User: What is the target, and where does the binder sit?

Advisor: The target is enterobactin synthase component D from Enterobacterales, an enzyme involved in making an iron-scavenging molecule. A nanobody is modelled against a site of helices, strands and loops that mixes charged and hydrophobic patches. All structures and outcomes here are computed, with no experiment behind them.

User: Here are the sequences, numbered sequentially rather than by an antibody scheme.

Target: MFVFTKKLPDGKFMRSHKTGHLIRQPSIGVCEVAFQTSNYRDELFTEHSIPFPEKLFAAVVKRRCEYLCGRLAAQTLLNERQIYAQVAQSAEGAPIWPEGWLGSISHTERCAIAVIAPQNKVYLLGIDIENFNPEALEEIAETIVQESERKRLRESEIDYNTALHIAFSAKESLYKALYPQVRKVFGFDSAIITDINTRNQTFCIQLTYALTPALAAGFQRTGYYQLDTDKVITVIY

Starting nanobody, our first baseline: DVQLVESGGGLVQPGGSLRLSCAASESLDSDDKMAWYRQGPGEQRELVAVILEFGRTSYADSVKGRFTISRDNAKNMVYLLMSNLRPEDTAVYYCNRFGKKPWGQGTQVTVSS

What happens in the first trial, S27A with R56E?

Advisor: Predicted affinity falls sharply, and no reliable pose emerges. In the baseline, S27 in CDR1 rests against target V60 and K62. R56 in CDR2 forms a salt bridge with target E172 and hydrogen bonds to nearby backbone. Glutamate there would probably repel E172, though the replacements are not tested separately.

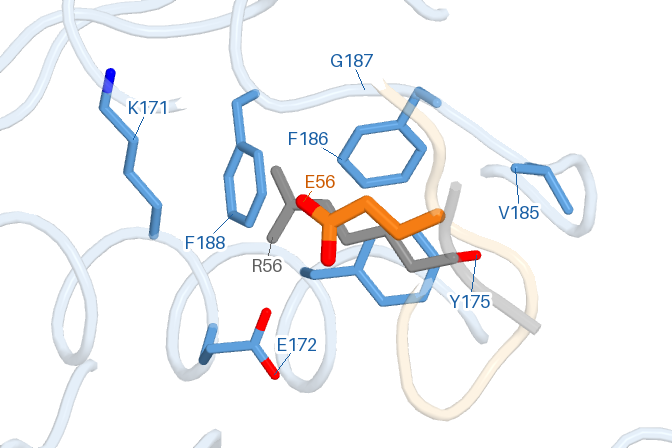
R56E near target E172, Y175 and F188, with the old side chain gray, the new one orange and target residues blue. Here and below, any dashes link polar atoms that lie close in one sampled model; the text goes by what most predictions agree on, which may be fewer bonds.

User: What about K33N, L52K and T57Y?

Advisor: The modelled interface deteriorates badly, leaving no dependable pose. Binder K33 normally pairs with target E130, L52 packs against F188, and T57 only grazes the target. Losing either the charge pair or the hydrophobic contact could be responsible.

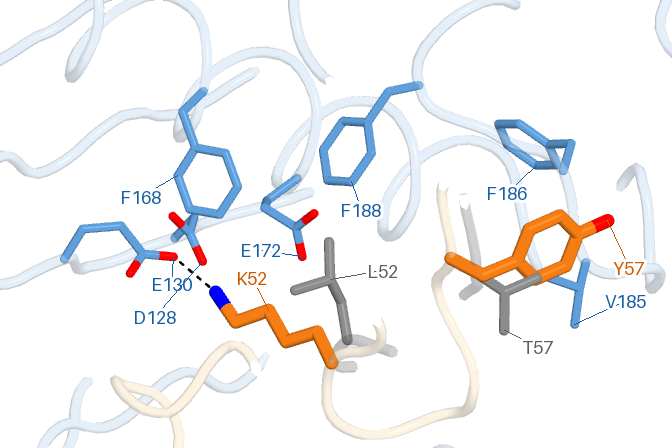
L52K and T57Y near target V185, F186 and F188.

User: And G99L, in CDR3?

Advisor: Predicted affinity rises, making this the new baseline. Glycine hardly reaches the target, whereas leucine packs against A136, L137 and I140 and hydrogen-bonds through its backbone to N133. It appears to cover an unused hydrophobic patch. The pose also shifts, giving binder D29 a salt bridge with target R63.

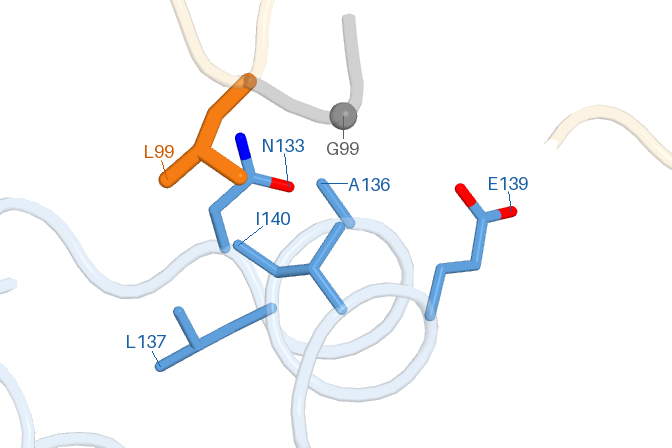
G99L beside target N133, A136, L137 and I140.

User: How do G55L and R56Q fare together?

Advisor: The modelled interface improves, and both are carried forward. Binder L55 gains packing against target E92. Q56 gives up arginine's salt bridge and F188 packing, but hydrogen-bonds to E172 and stays against Y175. A positive charge is evidently optional here, although neither replacement can claim the gain alone.

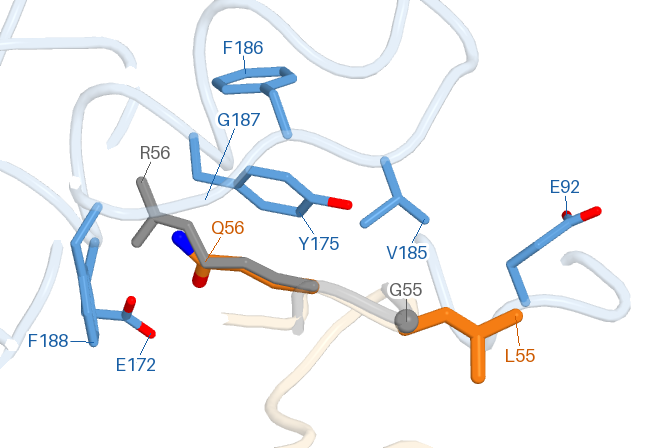
G55L and R56Q near target E92, E172 and Y175.

User: What does L99Y do?

Advisor: Predicted affinity is much lower, so leucine stays. Tyrosine reaches target F168 but loses I140 and the backbone hydrogen bond to N133. Binder D29 and D31 also lose their salt bridges with R63, suggesting that the larger ring disturbs the fit well beyond CDR3.

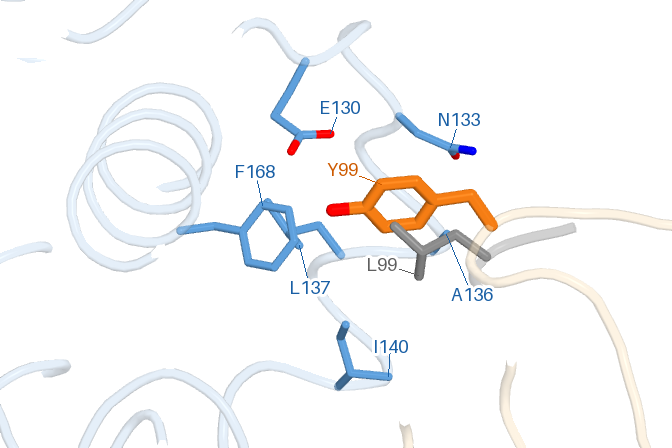
L99Y among target N133, A136, I140 and F168.

User: What about S58N, in CDR2?

Advisor: Predicted affinity is higher, and N58 joins the baseline. Like serine, asparagine packs against target F188 and hydrogen-bonds to its backbone, but it also reaches G187. The longer polar side chain seems to fit this loop more closely.

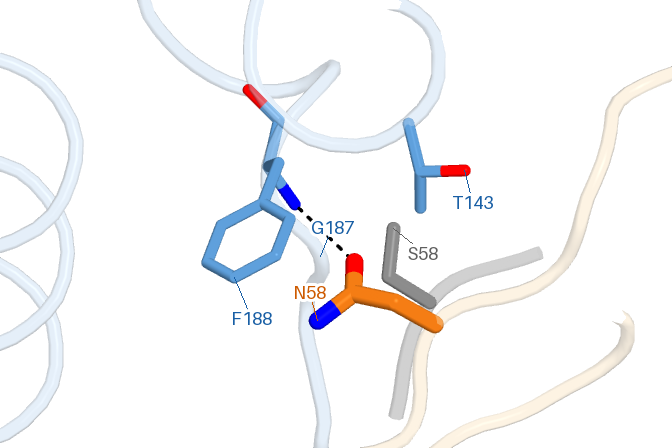
S58N beside target G187 and F188.

User: And L52N?

Advisor: The modelled interface deteriorates severely, with no trustworthy pose. This trial isolates the leucine that packs against target F188. Asparagine is similar in size but polar, so hydrophobic character probably matters here, and L52 remains.

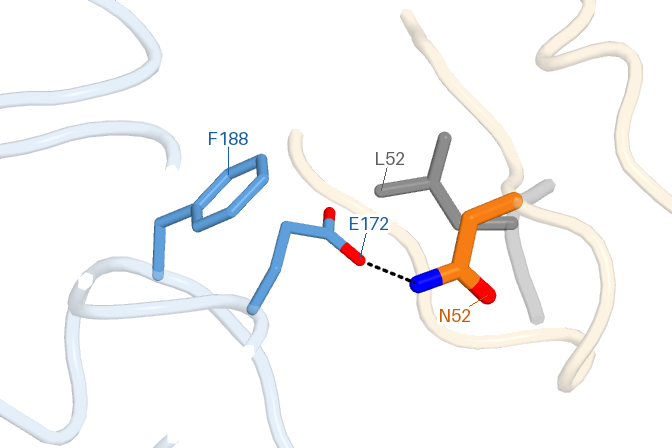
L52N near target E172 and F188.

User: How does F98Y turn out?

Advisor: Predicted affinity drops steeply. Both rings pack against target I140 and F168, so the local contacts do not explain it. The added hydroxyl may be poorly accommodated in these hydrophobic surroundings. Elsewhere, CDR1 gains hydrogen bonds while binder Q56 loses its bond to E172. The baseline keeps F98.

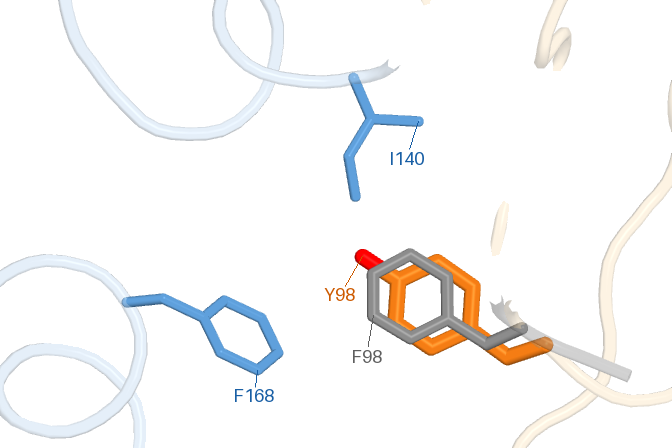
F98Y against target I140 and F168.

User: What about D29S with F54Y?

Advisor: Predicted affinity is essentially unchanged, and neither is adopted. Binder S29 offers target R63 a hydrogen bond in place of the salt bridge. Y54 keeps phenylalanine's packing against G93, A94, P95, Y175, K176 and Y179, so this pocket seems to tolerate a hydroxyl.

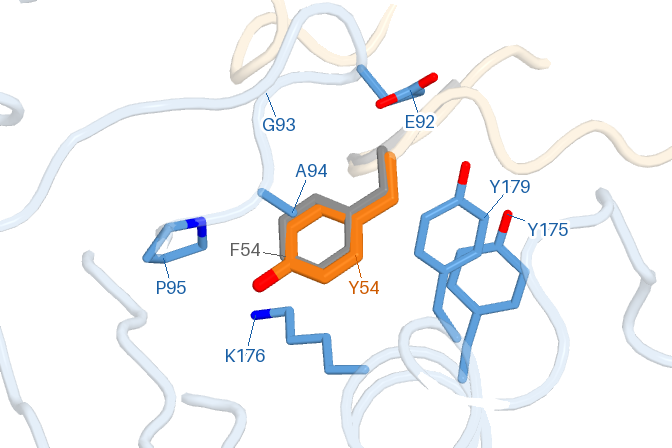
F54Y among target G93, P95, Y175, K176 and Y179.

User: And L52R with E53L?

Advisor: Predicted affinity plunges, and the pose becomes unreliable. Binder E53 lies near the acidic target residues D128 and E172, but also forms a salt bridge with K176. Leucine cannot keep that bridge, while R52 puts a charge where leucine met F188. Either could account for the loss.

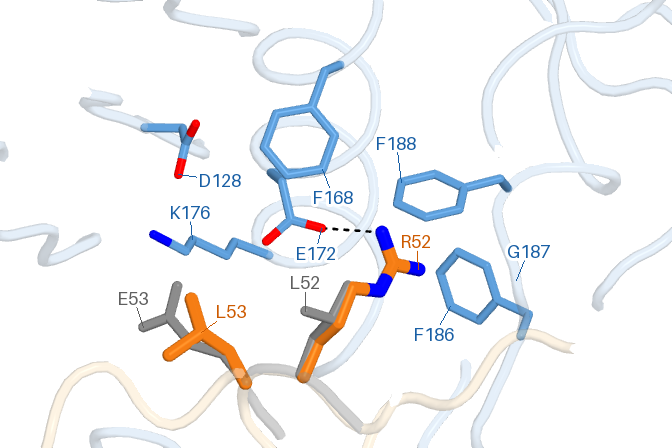
L52R and E53L near target D128, E172, K176 and F188.

User: What does N58T do?

Advisor: The modelled interface deteriorates, so asparagine stays. Threonine still touches target F188, but loses G187 and hydrogen-bonds to the backbone of T143 instead of F188. Binder Q56 also loses its bond to E172. The short, branched side chain probably suits the loop less well.

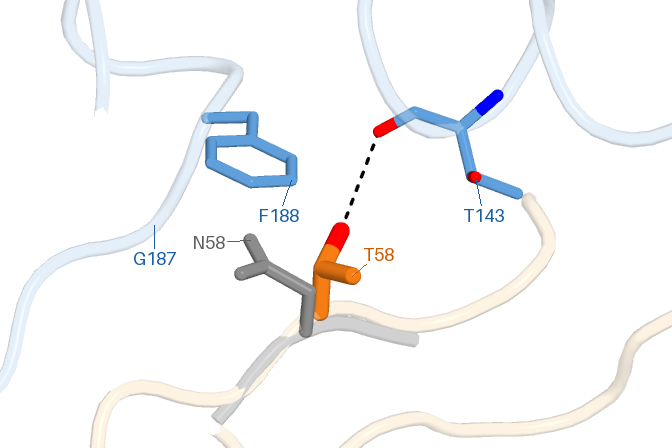
N58T near target T143, G187 and F188.

User: How about D29P, K33D and Q56L?

Advisor: Predicted affinity is far lower. Binder P29 packs against target V60 and R63 without a salt bridge, and D33 loses steady contact where lysine paired with E130. L56 adds packing along V185 to G187 but cannot hydrogen-bond to E172. The new packing apparently fails to offset the lost polar interactions, though the blame cannot be divided.

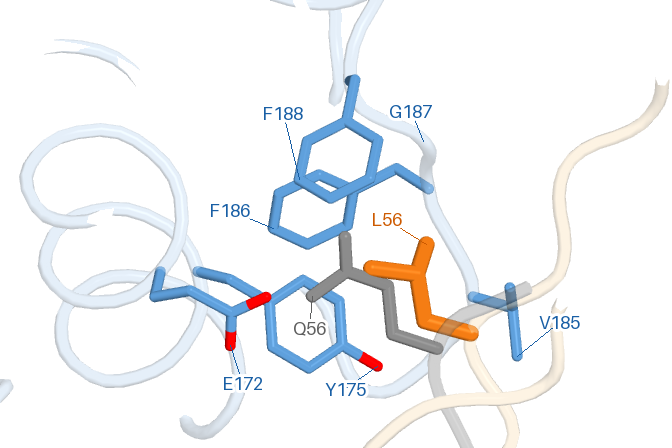
Q56L near target E172, Y175, V185 and F186.

User: And S27I?

Advisor: Predicted affinity holds about level, and serine is retained. Both residues pack against target A58, so the extra hydrophobic bulk seems to find nothing more to cover.

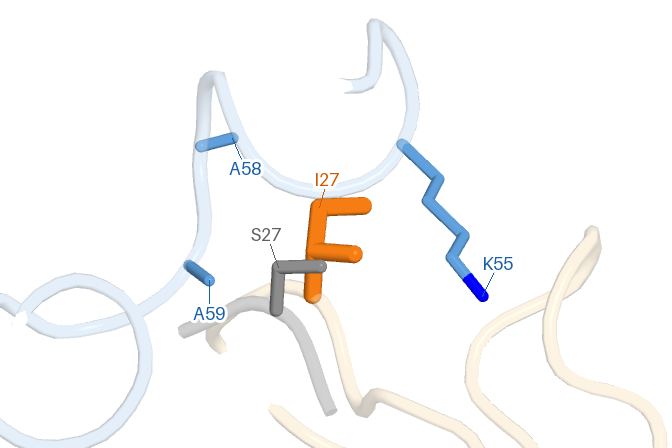
S27I beside target K55, A58 and A59.

User: What comes of D31Q, E53Y and F98I?

Advisor: The modelled interface deteriorates greatly, and the pose shifts. Binder Q31 loses the salt bridge to target R63. Y53 hydrogen-bonds to R63 but gives up the K176 bridge, and I98 keeps I140 while losing F168. With several regions disturbed, no single cause stands out.

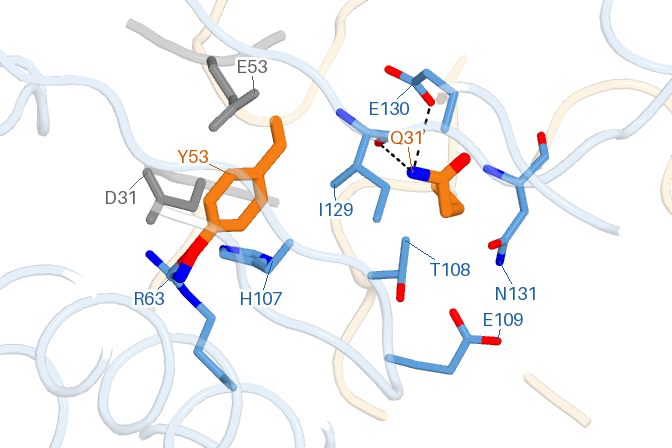
D31Q and E53Y near target R63, H107 and E130.

User: What about L99F?

Advisor: Predicted affinity falls, so L99 remains. Phenylalanine packs against target A136, L137 and I140, but the backbone hydrogen bond to N133 disappears, as does binder D29's bridge to R63. As with tyrosine, a ring seems to fit less well than leucine.

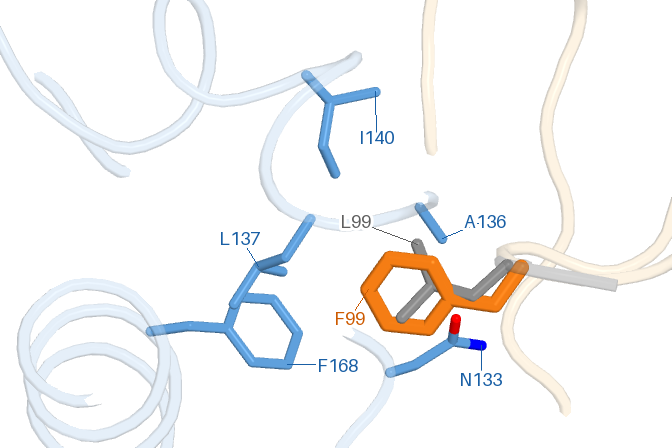
L99F near target N133, A136, L137 and I140.

User: And D29W, M34L and F54Y together?

Advisor: The modelled interface improves, and all three enter the baseline. Binder W29 trades the salt bridge for broad packing against target P53, K55, L56, R63 and Y67. Binder S27 and S30 gain hydrogen bonds to A58 and Q89, and D1 pairs with K62. Position 34 has no steady target contact before or after, and Y54 repeats phenylalanine's contacts. Tryptophan is therefore the likeliest contributor, although it is not isolated.

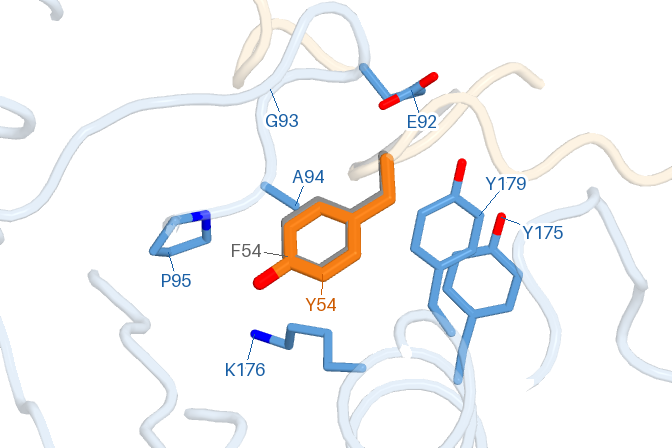
F54Y beside target A94, P95, Y175 and Y179.

User: How do W29G, N58R and L99H fare?

Advisor: Predicted affinity falls a long way. Binder G29 only brushes target R63, giving up tryptophan's broad packing. R58 gains a salt bridge with D189 but loses the hydrogen bond to F188's backbone, while H99 loses I140 and the bond to N133. The new charge pair apparently cannot compensate.

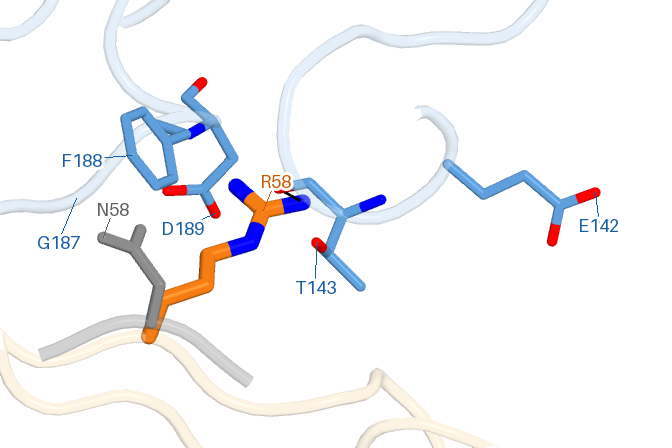
N58R near target G187, F188 and D189.

User: Which design is best overall?

Advisor: The baseline carrying D29W, M34L, F54Y, G55L, R56Q, S58N and G99L. Its modelled interface is confident, and its predicted affinity is far higher than at the start.

Final nanobody: DVQLVESGGGLVQPGGSLRLSCAASESLWSDDKLAWYRQGPGEQRELVAVILEYLQTNYADSVKGRFTISRDNAKNMVYLLMSNLRPEDTAVYYCNRFLKKPWGQGTQVTVSS

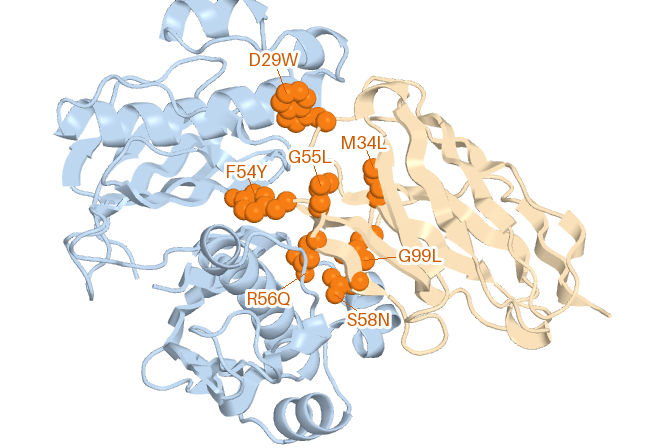
The final complex, with the target pale blue, the binder pale orange and side chains that differ from the start as orange spheres.

User: So what does this target want from a binder?

Advisor: The predictions favor well-fitted hydrophobic side chains supported by specific polar contacts. The clearest cases are binder L52 against target F188, F98 against I140 and F168, and L99 against A136 and I140. Either phenylalanine or tyrosine appears to suit position 54, beside Y175. Tryptophan at 29, near Y67, and leucine at 55, against E92, are supported only as parts of combined changes.

Among polar contacts, the predictions favor asparagine at 58 for the backbone of target F188, and a hydrogen-bond donor such as glutamine at 56 for E172. Binder K33 and E53, paired with E130 and K176, look worth keeping, though neither is replaced alone.

They disfavor polar or charged residues at 52, tyrosine at 98, aromatic rings at 99, threonine at 58 and probably an acid at 56.